Scientist: This site poses a mixed chemical problem. Helices offer an oily patch, a neighbouring loop adds more greasy side chains, and several acids sit around them, with a few arginines close by. A binder has to bury grease and still satisfy charge. The target is the N-terminal domain of the co-chaperone DjlA from a Gammaproteobacteria bacterium, and the binder is a nanobody, numbered sequentially along the chain.

Target sequence: MQLMEPGYLEGKSRSARAMRDLFIAGAILIAEADRGITEKERAVLKGFLGEAYAIDKLDSARLATLLPQRITDVKNETAFSQRMQVIRDLCLVASADKPVATGEVLVLNRIAEGLEVPLSFVEQSLDIPSDLD

Starting nanobody: QVQLVESGGGLVQAGGSLRLSCAASGINFLFYTMAWYRQDPGKQRALVARITVGGIINYDDSVKGRFTISRDNAKNTVHLQMNSLKPEDTAVYYCNANNKSRGLNYWGQGTQVTVSS

In silico complex, binder last:
């Protein structure tokens, strides 16, 4: 199912802007975690950001330095359900190329930890088996 | 089956160094906060160092600057580099793996560290 609602990616509120900023940083860091952005990842990113979005102009090193503050901004500006939404959307980016790489999981875990989103939600969203199965 | 296997303990002179290792199996390692605890006779286990799933590190004040925790996610291992050891560092050290969101918590068998003056 594709998200057709404008949601936080097109919203103008403080919380929507914080969520969008975090999504962009997280998504680019996930997509570049192992090797540059793949065609499948690019397609997913354009689905979220728009076909005309200049993905190649984003600086992953700068986004990495901004990530801690952007996590804090979202934690302070949003409800739990909104934080879950950002994590779910980031998991969709990571799942563009299965299996999900270790570097992508590390970025997701860092963001989920800072947003206090349960790690079980990340595991389920990435379709990772339970340790106890 | 879940197993945490510690190694690297032993007897060392004050001022010396030891490196503890813990090999984890049977868990999705990336989703566990890894930690080292110590236990003195008759006391509860006390946190020494922790490294979270997101890479956040916490140390007990008594070891800050002397001990370094690290994790190797490729080998499913966590390490505790113990420098400038003091006799008061003598204890059994335990590896711990915790997944708070699933309520899962595992312990290793412990490894004895003894620091002589």
């Amino acid at each position: 199912m594709q998200l057709m609602e404008p949601g936080y990616l097109e919203g103008k509120s403080r919380s929507a802007r914080a969520m969008r900023d975090l999504f962009i940083a997280g998504a680019i860091l996930i997509a570049e975690a192992d090797r540059g952005i793949t065609e499948k990842e690019r397609a997913v990113l354009k689905g979220f950001l728009g076909e005309a979005y200049a993905i190649d102009k984003l600086d992953s090193a700068r986004l990495a330095t901004l990530l801690p503050q952007r996590i804090t901004d979202v934690k302070n500006e949003t409800a739990f359900s909104q934080r879950m939404q950002v994590i779910r959307d980031l998991c969709l980016v990571a799942s563009a190329d299965k299996p999900v790489a270790t570097g992508e999981v590390l970025v997701l875990n860092r963001i989920a930890e800072g947003l206090e989103v349960p790690l079980s939600f990340v595991e389920q969203s990435l379709d990772i088996p339970s340790d106890l199965d | 089956q879940v197993q945490l296997v510690e190694s690297g303990g032993g007897l060392v002179q004050a001022g010396g160094s030891l490196r503890l290792s813990c090999a984890a199996s049977g868990i999705n390692f990336l989703f566990y906060t890894m930690a080292w605890y110590r236990q003195d006779p008759g006391k509860q286990r006390a946190l020494v160092a922790r490294i979270t799933v997101g890479g956040i590190i916490n140390y007990d004040d008594s070891v800050k600057g002397r001990f370094t925790i690290s994790r190797d996610n490729a080998k499913n291992t966590v390490h505790l580099q113990m420098n400038s050891l003091k006799p008061e560092d003598t204890a059994v050290y335990y590896c711990n793996a915790n997944n708070k969101s699933r309520g899962l918590n595992y312990w290793g068998q412990g490894t004895q560290v003894t620091v002589s003056s």

Colleague: One caution first: every structure and every binding effect we discuss is computed, not measured. In the starting model, the binder's CDR1 covers the oily patch, CDR2 meets the target's E113, and CDR3 reaches the target's P118, S120 and E123.

Scientist: Then take F31L in CDR1. The binder's F31 packs on the target's V105, N109, L119, V122, E123 and I128. Does another greasy side chain do the same job?

Colleague: It is a poorer predicted binder, so the start remains the incumbent. The model doesn't settle on a placement for L31, so its contacts can't be read. Perhaps leucine, smaller and not aromatic, fills this patch less well.

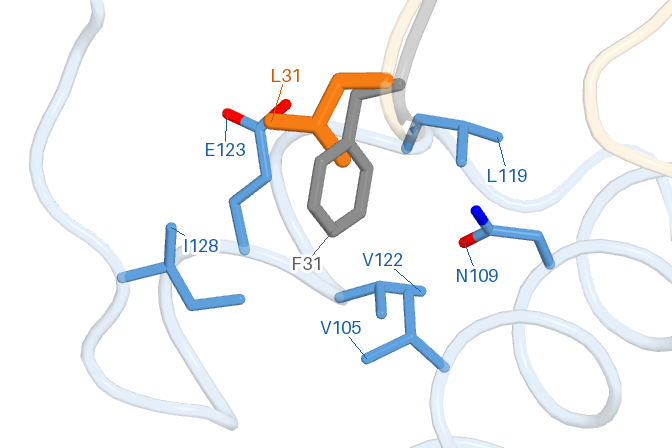
F31L, with the variant laid onto the earlier design's pose: old side chain gray, new one orange, and target residues V105, N109, L119, V122, E123 and I128 blue. Dashes in these pictures mark polar contacts in a single prediction; the text follows the consensus of the predictions, so the two can differ.

Scientist: Next, N98D in CDR3. N98 has no steady contact with the target. Can a new negative charge there matter?

Colleague: The mutation is expected to help, and N98D becomes the incumbent. D98 still touches nothing steadily, though the binder's R102 now also packs on the target's E123. The contacts don't really explain the gain.

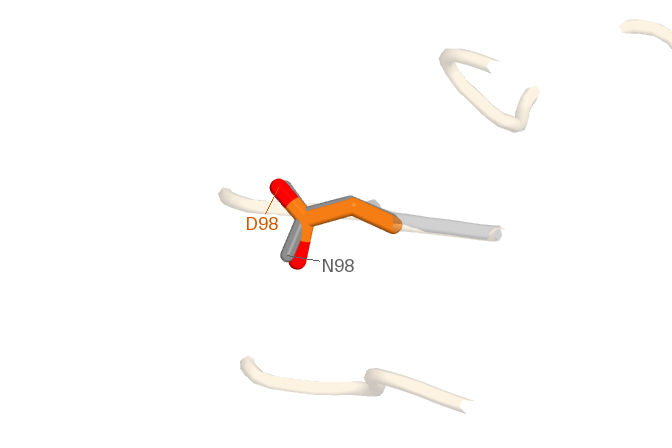
N98D in close-up, with no target residue near enough to be drawn.

Scientist: On to CDR2 with G54S. G54 offers only a backbone H-bond to the target's E113. What does a small hydroxyl do?

Colleague: It is predicted to weaken binding by a wide margin, and the incumbent stands. No reliable position emerges for S54, so the cause stays open.

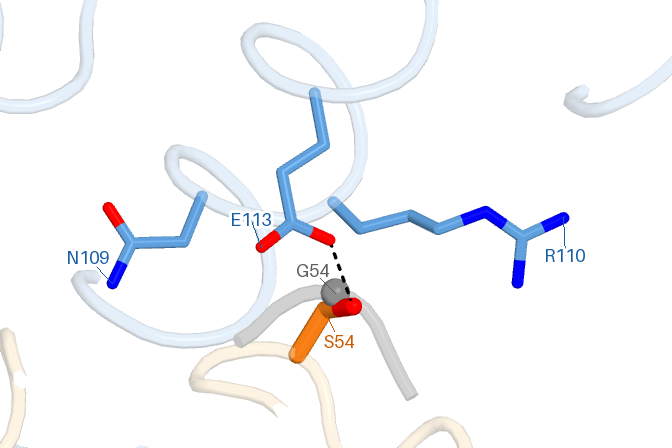
G54S in close-up, with target residues N109, R110 and E113.

Scientist: Now a pair, T33N/S101D. T33, in CDR1, has no steady contact. S101, in CDR3, uses its side chain to H-bond to the backbone of the target's S120.

Colleague: Together they make a better predicted binder and the new incumbent. D101 H-bonds to the backbone of both L119 and S120 on the target and packs on P118 and L119, while N33 only grazes E113. Nearby, N28 gains an H-bond to the target's E123 as N99 loses one. Aspartate's charge may suit those backbone H-bonds, but the pair was never split, so the credit is shared.

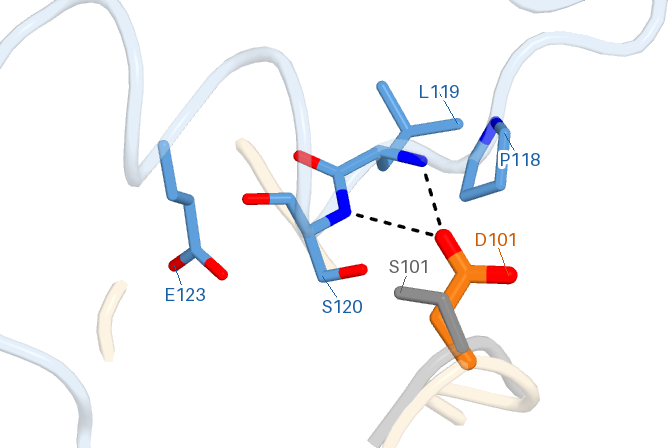
S101D in close-up, with target residues P118, L119, S120 and E123.

Scientist: Y32K, in CDR1, is next. Y32 H-bonds to the target's D131 and packs on it. Is it worth giving up an aromatic ring for a charge?

Colleague: Binding is predicted to strengthen, so Y32K is carried forward. K32 forms a salt bridge with D131, and opposite charges are the likely reason. There is a cost: L30 no longer packs on the target's L106, nor F31 on its L119.

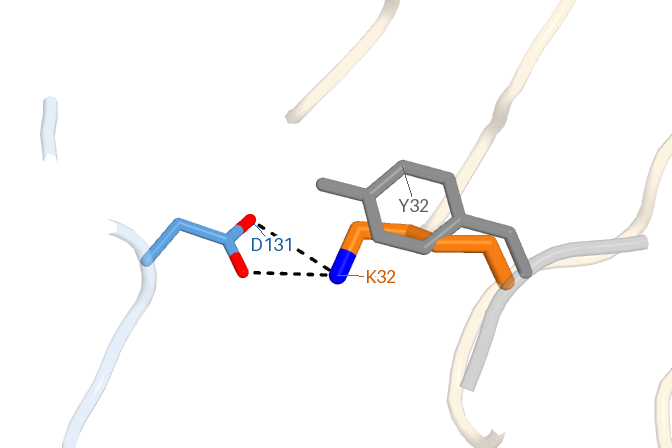
Y32K in close-up, with target residue D131.

Scientist: Trial six combines G54S/I56S/K100S. G54 still gives its backbone H-bond to the target's E113, I56 packs on that same acid, and K100, in CDR3, has no steady contact.

Colleague: This trio is expected to help, and it becomes the incumbent. S54 keeps the backbone H-bond, adds a side-chain one to E113 and packs on the target's R110. S56 H-bonds to E113 too, while S100 touches nothing steadily. Small polar side chains plausibly suit an acid better than isoleucine does. Yet G54S alone looked harmful in an earlier background, so its value seems to depend on its surroundings, and no single mutation here earns the credit.

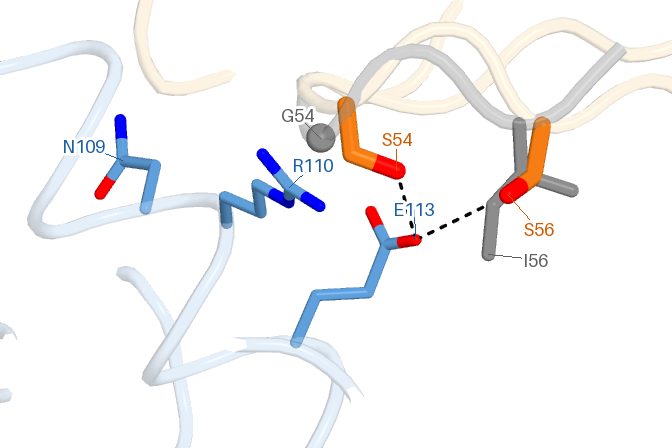
G54S and I56S in close-up, with target residues N109, R110 and E113.

Scientist: What about N28R/S54G? N28, in CDR1, H-bonds to the target's E123 and to the backbone of P129, and its own backbone H-bonds to D131. S54 has the contacts you just described.

Colleague: The double mutant is a far poorer predicted binder, and the incumbent holds. R28 keeps the P129 and D131 H-bonds and packs on I128, P129 and D131, but the H-bond to E123 is gone. G54 is back to its backbone H-bond alone. The binder's Y106 also lets go of D131. Lost polar contacts are a fair suspicion, though this pair can't say which change matters more.

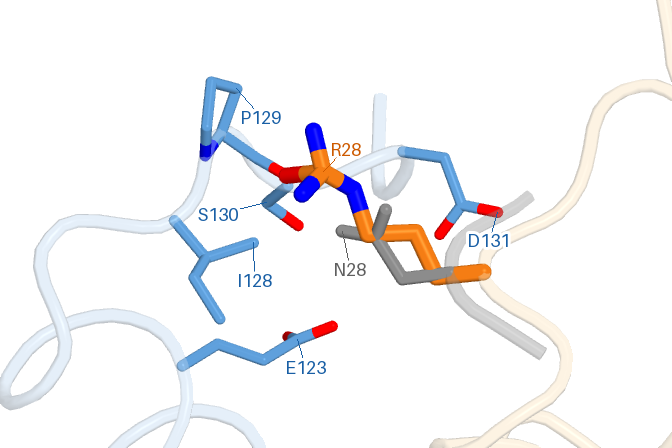
N28R in close-up, with target residues E123, I128, P129, S130 and D131.

Scientist: Then L30T/S54R/D101E, one mutation in each CDR. L30 packs on the target's T102 and V105, and its backbone H-bonds to N109. S54 serves E113 and R110, and D101 holds the backbone of L119 and S120.

Colleague: Predicted binding weakens greatly, so nothing is carried forward. None of the three new side chains gets a trustworthy placement. Arginine at 54 would put positive charge near the target's R110, a possible problem, but the three can't be separated.

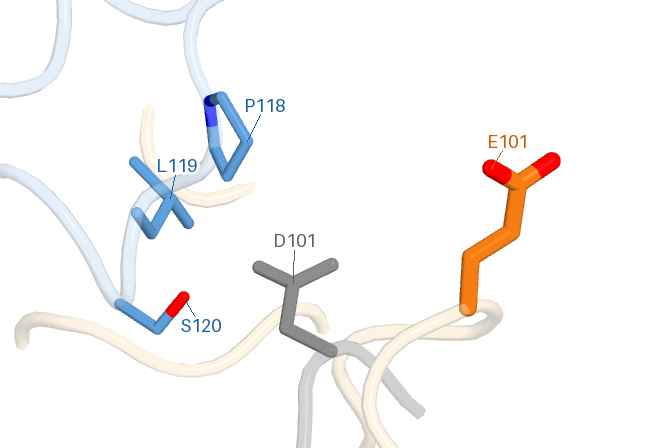
D101E, with the variant laid onto the earlier design's pose, and target residues P118, L119 and S120.

Scientist: I27Y/D101S, then. I27, in CDR1, packs on the target's D131, and D101 is as before. Would serine, the original residue at 101, be tolerated now?

Colleague: The pair is expected to hurt badly, and the incumbent is unchanged. Neither Y27 nor S101 can be placed with confidence. Losing aspartate's charge may contribute, but I27Y came along with it, so the blame is shared.

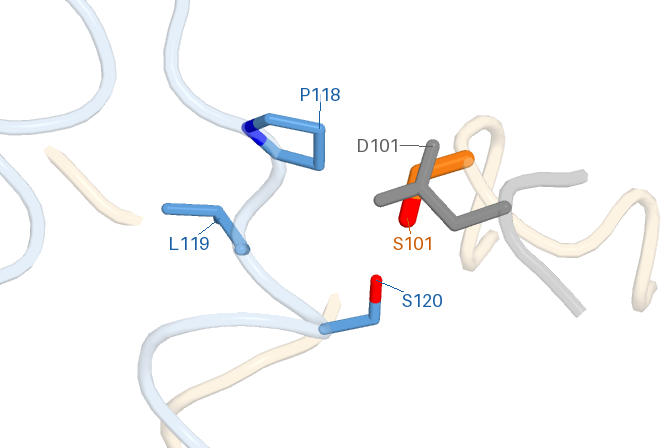
D101S in close-up, with target residues P118, L119 and S120.

Scientist: Consider N33E/T52Y/R102K. N33 only brushes the target's E113 and L119. T52, in CDR2, H-bonds to E113 and packs on it. R102, in CDR3, packs on S120 and makes a salt bridge with E123.

Colleague: Again a much poorer predicted binder, and the incumbent stays. K102 keeps both of arginine's contacts, so that swap shows no obvious damage. E33 has no steady contact, Y52 barely meets E113, and S56 loses its H-bond there. The weakened hold on E113 is the likelier trouble, though the three mutations arrived together.

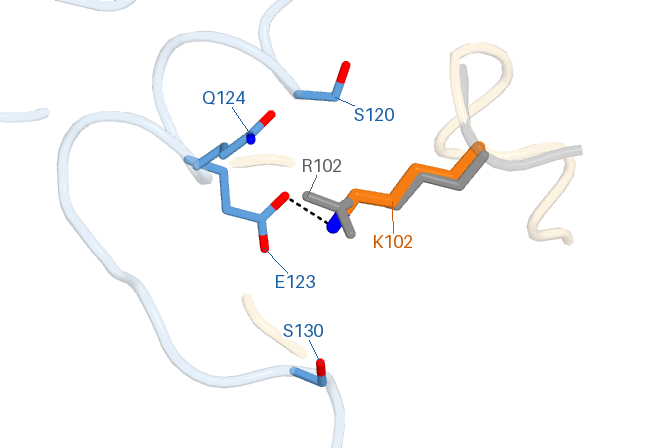
R102K in close-up, with target residues S120, E123, Q124 and S130.

Scientist: F31L again, now alone in this incumbent. F31 currently packs on the target's V105, N109, V122, E123, L126 and I128. Does the new background forgive it?

Colleague: No, it is predicted to weaken binding severely, and F31 stays. This time the pose is readable: L31 packs on E123 alone. A smaller, non-aromatic side chain seems unable to cover the patch. N28 also stops packing on E123, and S56 loses its H-bond to E113.

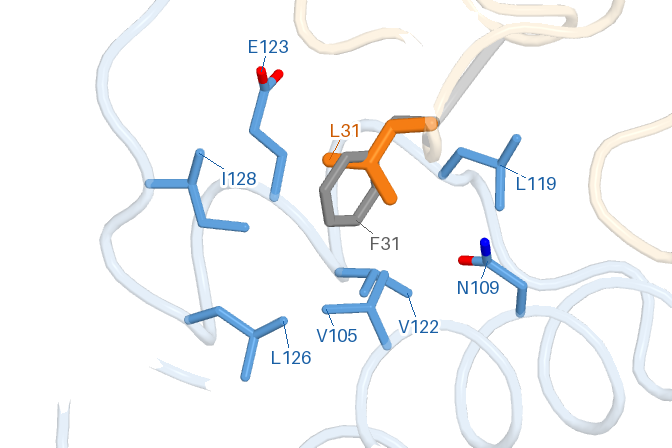
F31L in close-up, with target residues V105, N109, L119, V122, E123, L126 and I128.

Scientist: L30Y/S54R/N99S next. L30 and S54 have the same contacts as before, and N99, in CDR3, just skims the target's D131.

Colleague: It is expected to hurt, and by a lot, leaving the incumbent in place. None of the new side chains is placed reliably. Tyrosine is bulkier and more polar than leucine, which may not suit L30's spot, but R54 could equally be at fault.

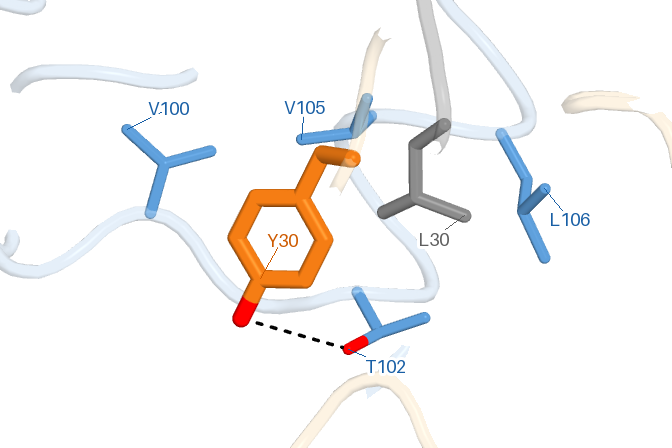
L30Y in close-up, with target residues V100, T102, V105 and L106.

Scientist: N28R alone, then. With acids at E123 and D131, shouldn't arginine be welcome?

Colleague: Charge suggests so, yet this is a far poorer predicted binder, and N28 is kept. R28 packs on I128 and retains the backbone H-bond to D131, but the side-chain H-bonds to E123 and to P129's backbone both vanish. Arginine's size may keep it from replacing asparagine's compact polar contacts. T52 and S56 also loosen their hold on E113.

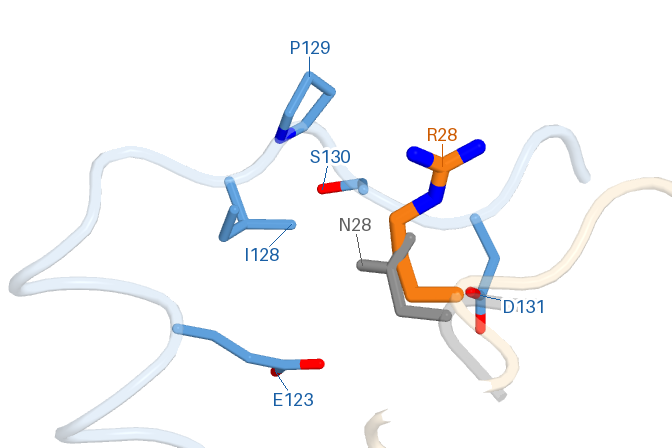
N28R in close-up, with target residues E123, I128, P129, S130 and D131.

Scientist: F31Y/T52D keeps a ring at 31 and puts an acid at 52, where T52 H-bonds to the target's E113.

Colleague: Binding is predicted to weaken greatly, and the incumbent survives. Neither new side chain has a dependable position. D52 would face E113 with like charge, a plausible fault, while tyrosine's added hydroxyl may sit poorly in grease. The pair doesn't tell us which.

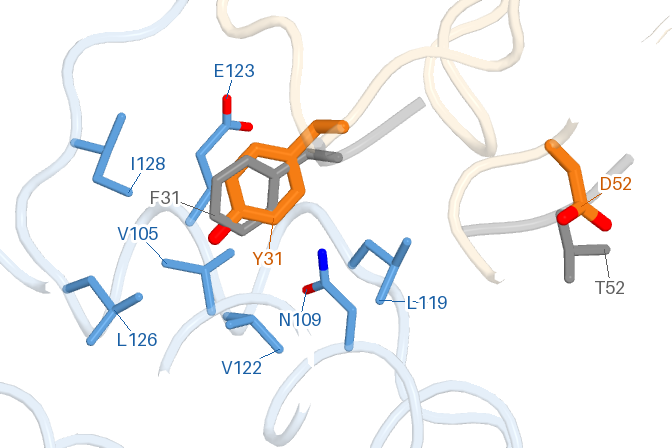
F31Y and T52D in close-up, with target residues V105, N109, L119, V122, E123, L126 and I128.

Scientist: And F31L/S56R, where S56 H-bonds to E113 and arginine could offer that acid a charge?

Colleague: The pair is a far poorer predicted binder, so the incumbent remains. L31 again packs only on E123, and R56 hardly meets E113. N28 picks up an H-bond to D131 but stops packing on E123. The shrunken contact at 31 repeats what F31L does alone; the share due to S56R is unknown.

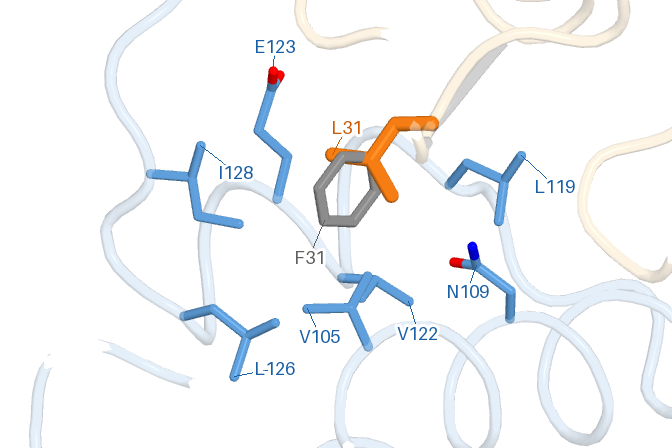
F31L in close-up, with target residues V105, N109, L119, V122, E123, L126 and I128.

Scientist: So which design comes out on top?

Colleague: The one from trial six, carrying Y32K, T33N, G54S, I56S, N98D, K100S and S101D. It is a far better predicted binder than the start.

Final nanobody: QVQLVESGGGLVQAGGSLRLSCAASGINFLFKNMAWYRQDPGKQRALVARITVSGSINYDDSVKGRFTISRDNAKNTVHLQMNSLKPEDTAVYYCNADNSDRGLNYWGQGTQVTVSS

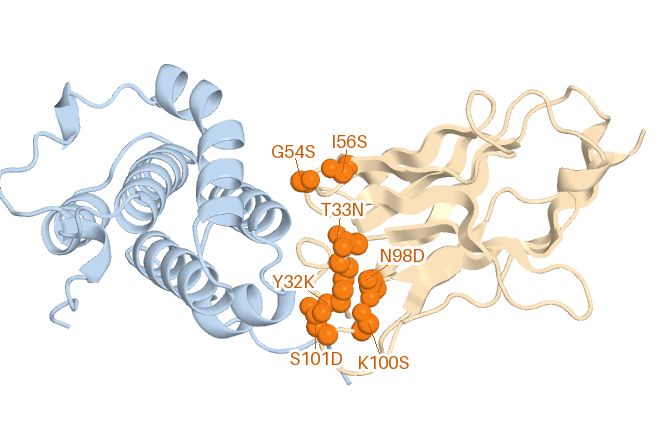
The whole final complex, with the target pale blue, the binder pale orange, and side chains that differ from the start as orange spheres.

Scientist: What does this target want from a binder, then?

Colleague: The predictions favor an aromatic, purely greasy anchor at 31: leucine does worse each time, and tyrosine fails in company with T52D. L30 adds grease beside it, and both replacements fail, though always alongside S54R. Around that core, they favor matched polar contacts: lysine at 32 for D131, arginine at 102 for E123, with lysine keeping the same contacts there, and asparagine at 28, where arginine fails even alone.

Scientist: And the other two loops?

Colleague: In CDR2, small polar side chains at 52, 54 and 56 suit E113, although serine at 54 helps only in the later background. In CDR3, aspartate at 101 looks well matched to the backbone of L119 and S120, with the doubt that it was always tested in company. What to avoid is shrinking F31, trading N28 for arginine, and, more tentatively, placing bulk or extra charge along the CDR2 edge facing E113 and R110.